User: The target is an Imm1 family immunity protein from Allokutzneria, possibly a single domain of it: MIVVTALMLNKPYFADSLDEAEALIDDVLSGNYWQNMTKLYMADRRAVDGFYPEHQFGLGTDRYGRFAAAHYVTDSGDGMVRQSLNPAPPADAPRIICDAESEIFFPASAVISHAAAKEAAMEYCRTGALPTNLIWQPCYWC

The starting design is an 80-residue minibinder: MEPAFVVRVNDHTVAVPVEEIVDSQDEGDRFGIRGIFDFFREYLRRYTDLTDEEKEEILEKLMRLFLRARFYLRLYRRRR

Folding the sequences together gives this model.
Amino acid sequence: MIVVTALMLNKPYFADSLDEAEALIDDVLSGNYWQNMTKLYMADRRAVDGFYPEHQFGLGTDRYGRFAAAHYVTDSGDGMVRQSLNPAPPADAPRIICDAESEIFFPASAVISHAAAKEAAMEYCRTGALPTNLIWQPCYWC
Amino acid sequence: MEPAFVVRVNDHTVAVPVEEIVDSQDEGDRFGIRGIFDFFREYLRRYTDLTDEEKEEILEKLMRLFLRARFYLRLYRRRR
């Protein structure tokens, strides 16, 4: 059984199906939660009370819900924290918050379409793995 | 047993009690990346048997764990 925990402005929301996860992701992508990056955890149980899977997908949007950026952390592999890479970012790329507590923003080169971000977030919800539809670059702020 | 961030490199195990992490950060529910990084770096000075390379790898593992577990730290602070 797949359970997705979404921290949307640091408040937990839960999805017990991919259809429910899609609804949460669509709500995030509308821009209602732009003030901090949303964190997603896919597991076999809710990510509460000290339980956390070894991976996390981050989903940021601008204030108007026009663009997105993605972030991925895992304990496995080369230890690199990753953010999305757009080889041709929009000329008017908005500032998207990566970490509000530290006042860190995604670089313009990380700004991607909502469609690409949604596809990546849904793949993470199915697999827990690094989404394959995106190009990725290192995230050096940690 | 008290909760702790536990990481391993080679034969070394480093455990950082959650209480010490939370106590190092005085401001509400804010766990900023630089403040946590500085705390972990200072905490590792007590492990005199680690090489610089091992300290760097441990620090990276601690930071990755922090990125995933930040919400737990906030919850822990509220409940204690």

Where do they meet?

Reply: The binder's third helix lies across target strands and loops that include L7, Y41, Y52 and V73. Its second helix and the preceding loop sit near target E101, S102 and W141. All structures and binding outcomes here are computational estimates, and none has been measured.

User: What do the binder mutations F31W and L67G do?

Reply: They are expected to hurt badly, leaving no reliable binding position. Loop residue F31 only grazes target E101, but L67, in the third helix, rests against target W141 and C142. Glycine removes that side chain and may loosen the helix. The starting design remains the working design.

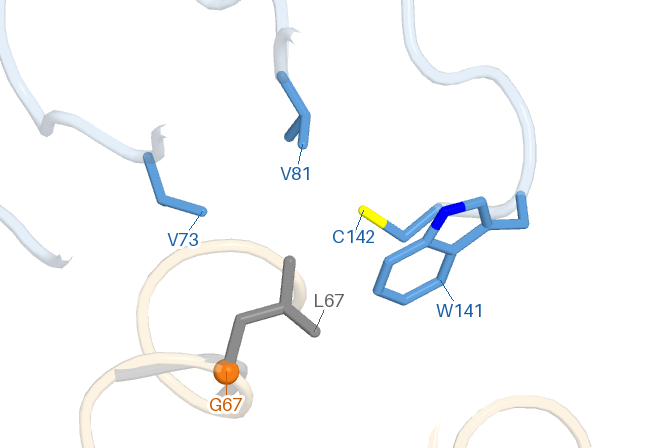
L67G laid onto the earlier pose near target V73, W141 and C142, with the old side chain gray, the new one orange and target residues blue. Here and below, any dashes link polar atoms that lie close in one sampled model; the description keeps to bonds found in a majority of the models.

User: What about R30K with F37K?

Reply: These are expected to help greatly, and both enter the working design. In the loop, K30 settles against target E101, which arginine only brushed. K37, in the second helix, gains a faint touch on target C142. Binder R64 also forms a salt bridge with target D75. Neither mutation can be credited alone.

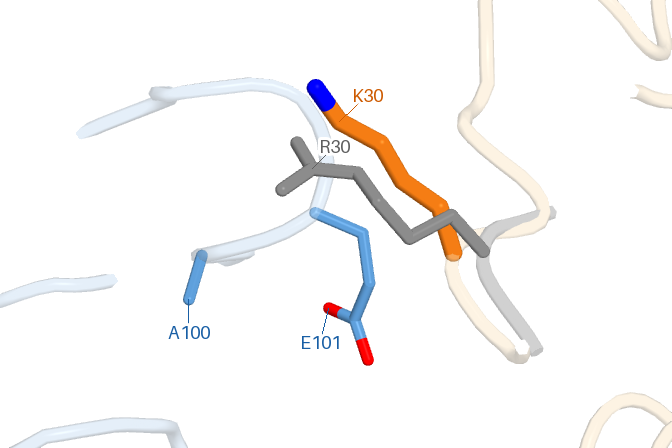
R30K beside target A100 and E101.

User: And E60F with L67E?

Reply: The pair is expected to hurt severely and is dropped. E60, in the third helix, has no lasting target contact, while L67 leans on target W141. No dependable pose emerges, perhaps because a carboxylate is costly to bury there.

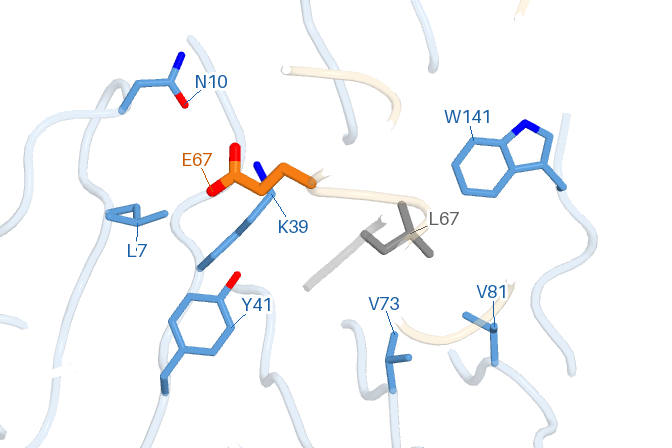
L67E near target V73, V81 and W141.

User: How do F71Y and R77A fare?

Reply: They are expected to help, so the working design takes both. In the third helix, Y71 keeps phenylalanine's contacts with target L7 and P12, a nonpolar patch suited to a ring. Position 77 stays clear of the target. The contacts don't explain the gain.

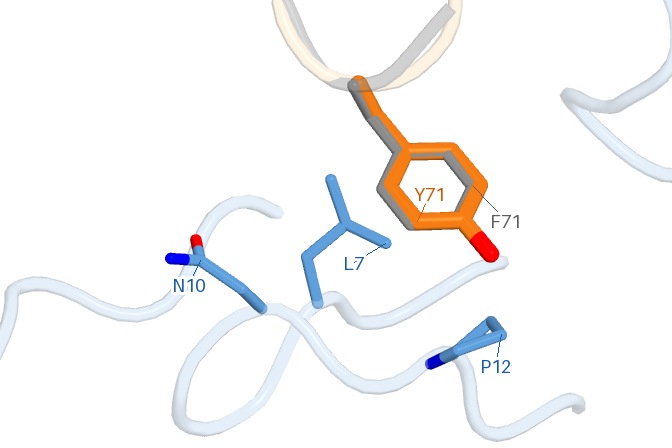
F71Y with target L7, N10 and P12.

User: R68Q and Y72F?

Reply: Expect these to hurt heavily; they are not kept. From the third helix, R68 hydrogen-bonds with target Y41 and P53 and pairs with target D75, while Y72 lies against target D49 and G50. The variant finds no convincing placement, plausibly because glutamine lacks arginine's reach and charge.

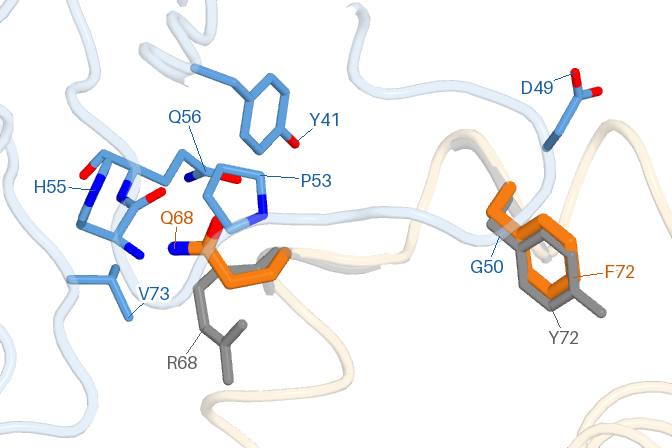
R68Q and Y72F laid onto the earlier pose near target Y41, G50 and P53.

User: What happens with I33V and R68P?

Reply: This design is expected to hurt a great deal and is discarded, its pose uncertain. I33, in the second helix, nestles against target S102, W141 and C142, and valine offers less bulk. Proline removes R68's charge and probably distorts the third helix.

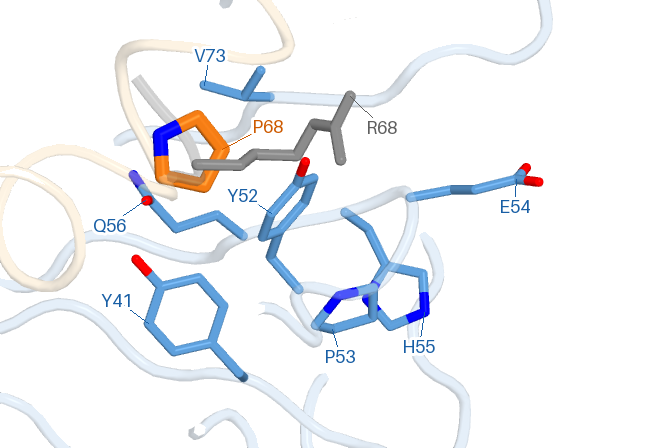
R68P laid onto the earlier pose near target Y41, P53 and H55.

User: F5L with R64H?

Reply: Little change is expected, and the working design stands. L5, in the first strand, newly skims target Y52. In the third helix, H64 loses arginine's contact with target V73 but keeps V81 and the hydrogen bond to G79's backbone, which may be enough.

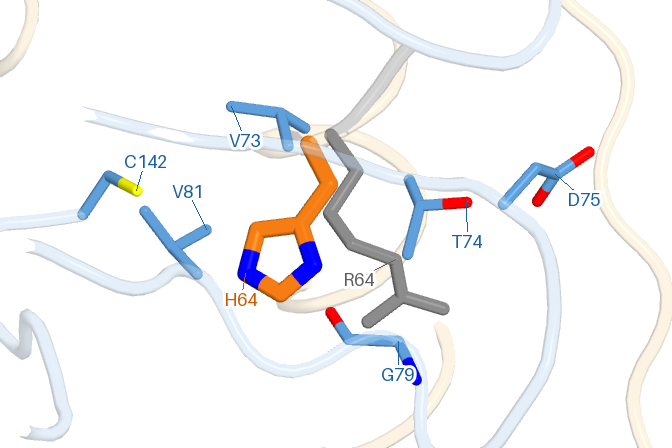
R64H near target V73, G79 and V81.

User: What about A69V and R74A?

Reply: These third-helix mutations are expected to hurt sharply and are left out. V69 touches target Y52 as alanine does. A74, however, loses arginine's hydrogen bond to target N10 and salt bridge with E101, the likelier cause. Binder K30 and I33 also shed contacts.

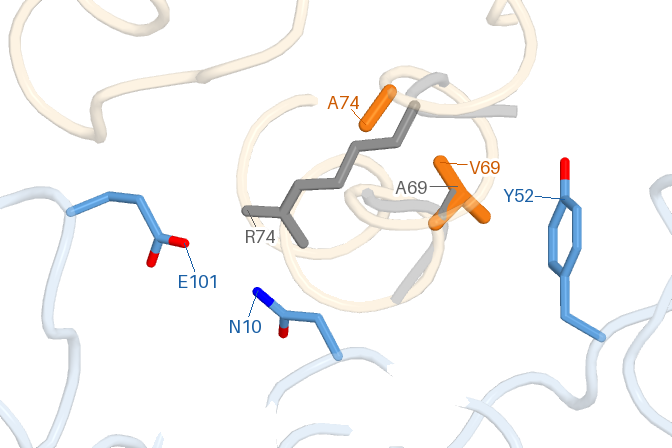
R74A and A69V with target N10, Y52 and E101.

User: And G32R with Y72F?

Reply: Together they are expected to help, and both join the working design. Loop residue G32 only brushes target S102, whereas R32 hydrogen-bonds to the backbone of target E101. F72 trades target D49 for Y52, gaining ring contact and a backbone hydrogen bond. This suggests R68Q drove the earlier loss involving Y72F.

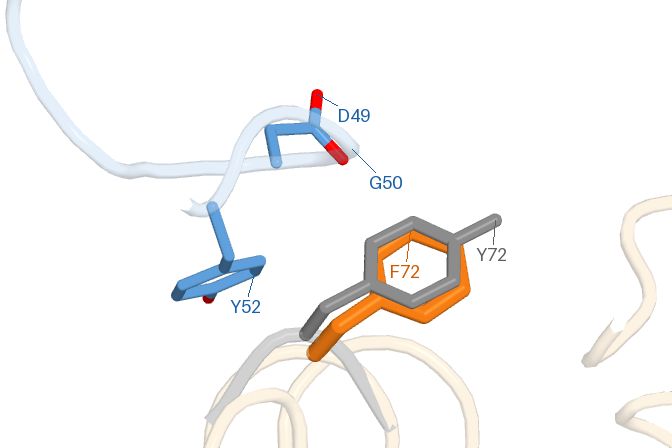
Y72F beside target D49, G50 and Y52.

User: R70K and R74H?

Reply: They are expected to hurt considerably, so neither stays. K70, in the third helix, preserves arginine's salt bridges with target D99 and E101. H74 loses hold of target N10 and E101, probably because histidine is shorter and mostly uncharged.

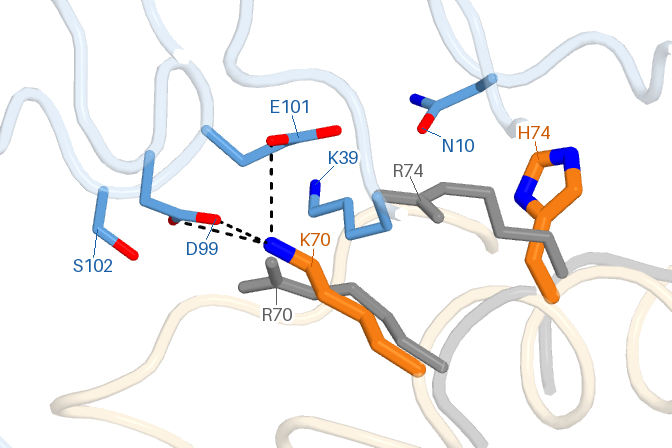
R70K and R74H near target N10, D99 and E101.

User: How about D29S with I33K?

Reply: This combination is expected to hurt badly and is rejected. Loop residue D29 hardly meets target E101, while I33 fits against target D99, S102 and W141. The variant has no trustworthy pose; lysine may suit that snug spot poorly despite the nearby acids.

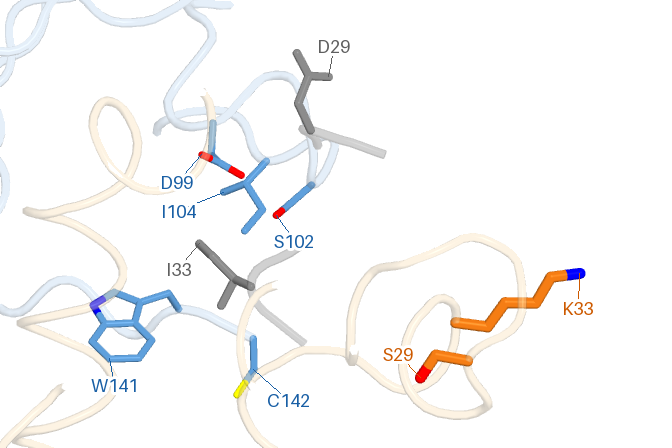
I33K and D29S laid onto the earlier pose near target D99, S102 and W141.

User: What if the rings swap, with Y71F and F72Y?

Reply: The swap is expected to make little difference and is not adopted. F71 still covers target L7 and P12. Y72 keeps target G50 but loses Y52. Either ring seems acceptable at both positions, unless opposing effects cancel.

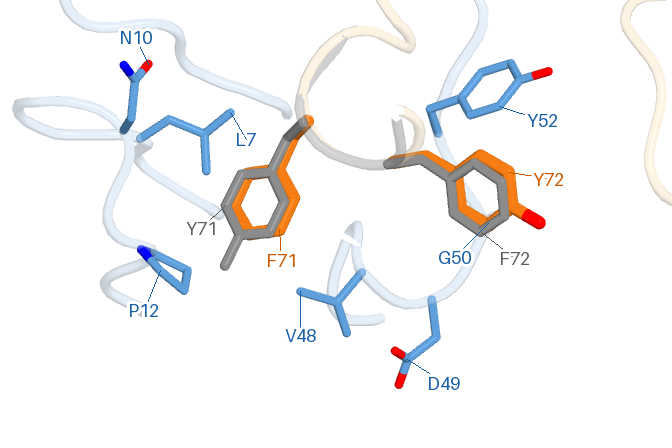
Y71F and F72Y with target L7, P12, G50 and Y52.

User: R68F and F72R?

Reply: These are expected to hurt greatly, and the working design holds. Phenylalanine cannot replace R68's salt bridge with target D75, and arginine removes the ring lying against target G50 and Y52. Either loss could explain why no firm pose results.

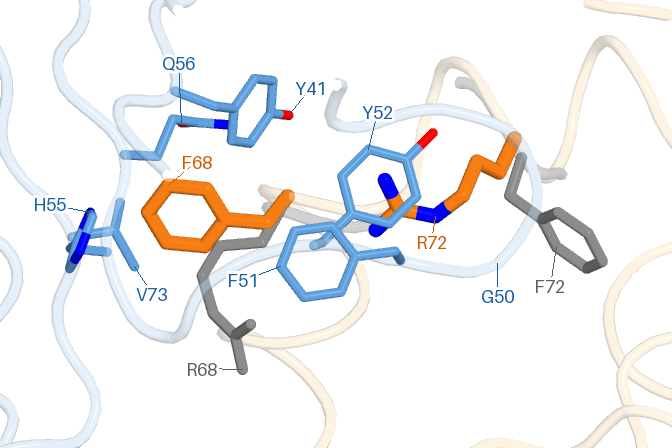
R68F and F72R laid onto the earlier pose near target Y41, Y52 and H55.

User: R64V with Y71V?

Reply: The two are expected to hurt severely and are set aside, with no credible placement. Valine probably falls short of both R64's target partners, including D75 and G79, and Y71's, L7 and P12. It also favors helices less.

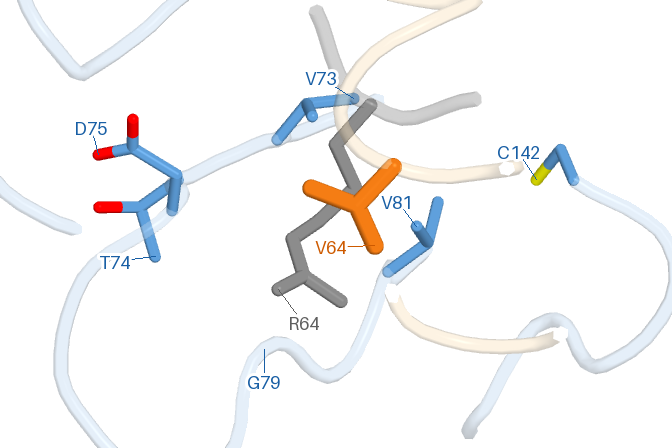
R64V near target D75, G79 and V81.

User: What do K30H and M63F do?

Reply: They are expected to hurt a lot and are dropped. H30 only grazes target E101, where lysine sits closely. F63, in the third helix, brushes target W141, which methionine does not. The binder shifts, perhaps from that added bulk, and its R68 loses the salt bridge with target D75.

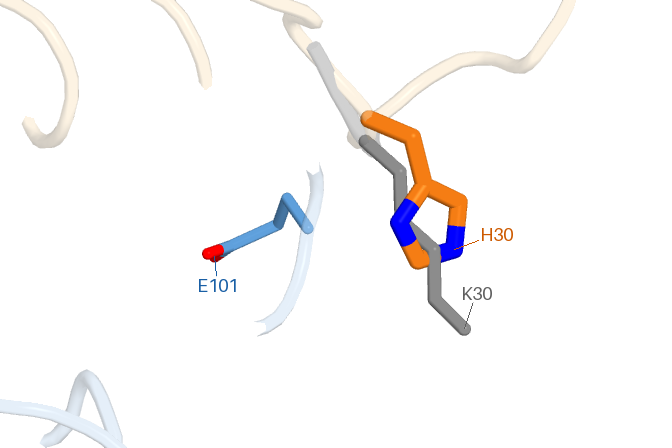
K30H beside target E101.

User: R32P and F72Y?

Reply: This pair is expected to hurt and is not retained. P32 loses arginine's hydrogen bond to target E101, and binder K30 slips off that residue too. Y72 still touches target G50 and Y52, though without the backbone hydrogen bond. Since F72Y is tolerated in the ring swap, proline is the likelier cause.

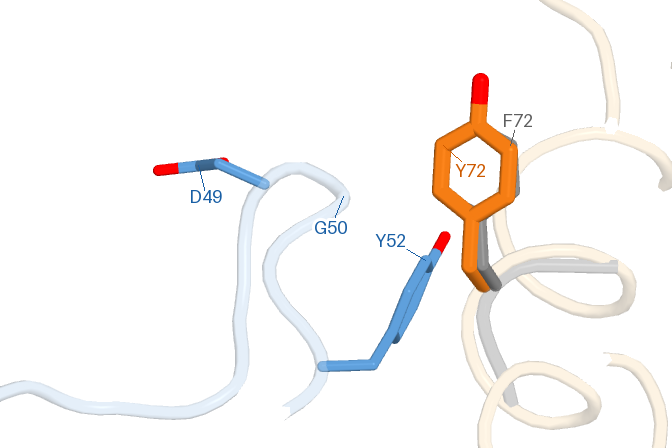
F72Y near target D49, G50 and Y52.

User: L67H with A69W?

Reply: Both together are expected to hurt heavily, so they are discarded. L67 sits against target V73 and W141, and A69 against target Y52. The pose becomes unreliable: histidine may be too polar for the first spot, or tryptophan too large for the second.

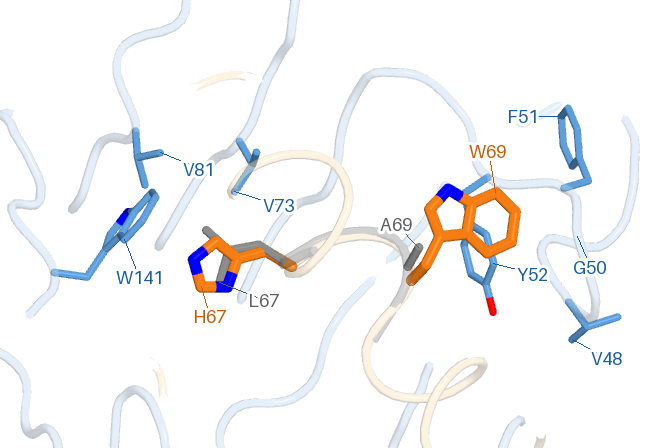
L67H and A69W laid onto the earlier pose near target Y52, V73 and W141.

User: R70M and F72V?

Reply: Expect them to hurt substantially; neither carries forward. M70 escapes the like charge of target K39 but forfeits the salt bridges with target D99 and E101. V72 retains contact with target Y52 but loses G50 and the backbone hydrogen bond. Both losses may contribute.

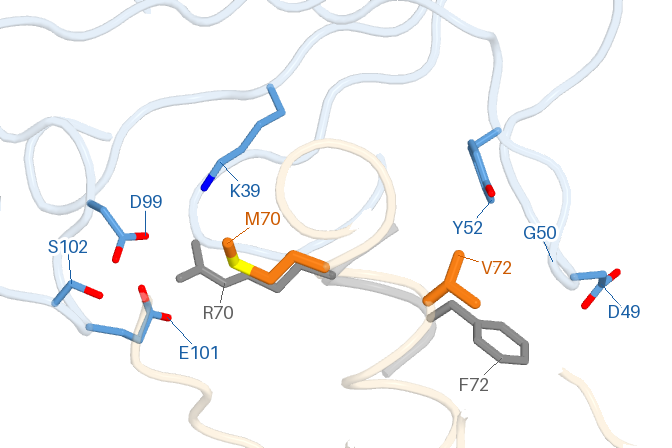
F72V and R70M with target Y52, D99 and E101.

User: And D29K with L67Y?

Reply: They are expected to hurt markedly and are not kept. K29 loses aspartate's faint contact with target E101. Y67 keeps target W141 and the backbone hydrogen bond to Q56 but loses V73. Tyrosine may fit less well, though these modest changes don't fully explain the drop.

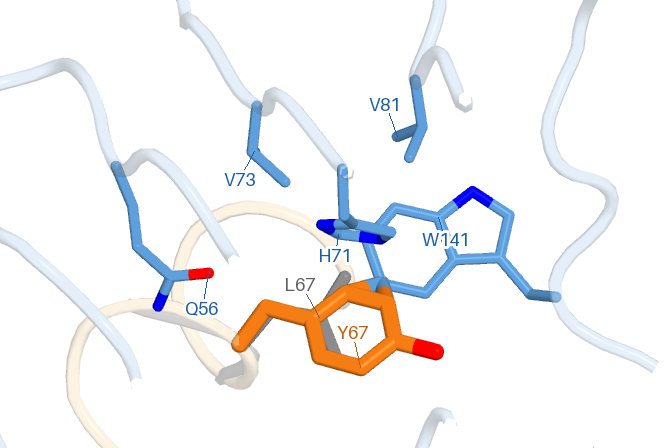
L67Y near target Q56, V73 and W141.

User: Which design is best overall?

Reply: The working design with R30K, G32R, F37K, F71Y, Y72F and R77A has a confidently modelled interface and is predicted to bind far better than the start.

Its sequence is: MEPAFVVRVNDHTVAVPVEEIVDSQDEGDKFRIRGIKDFFREYLRRYTDLTDEEKEEILEKLMRLFLRARYFLRLYARRR

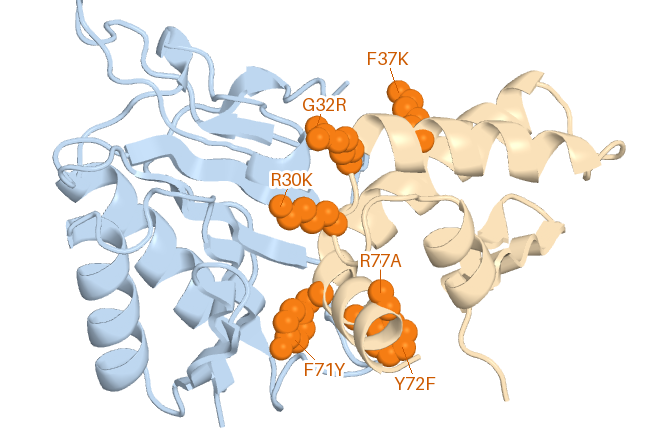
The final complex, with the target pale blue, the binder pale orange and side chains that differ from the start as orange spheres.

User: What does this target want from a binder?

Reply: The predictions favor a helix offering positive charges to the target's acids: binder R68 for target D75, R74 for target E101 and N10, and R70 for target D99 and E101. Binder position 64 appears to accept arginine or histidine, both hydrogen-bonding to target G79. In the binder's loop, K30 and R32 are favored beside target E101.

They also favor aliphatic side chains, binder I33 and L67, against target W141, and phenylalanine or tyrosine at binder 71 and 72, facing target L7 and P12, and G50 and Y52, respectively.

Mutations come in pairs, so individual roles remain inferences. Still, the predictions argue against replacing binder R68, R74 or L67, putting a charge at 33 or proline at 32, and shrinking either ring to valine.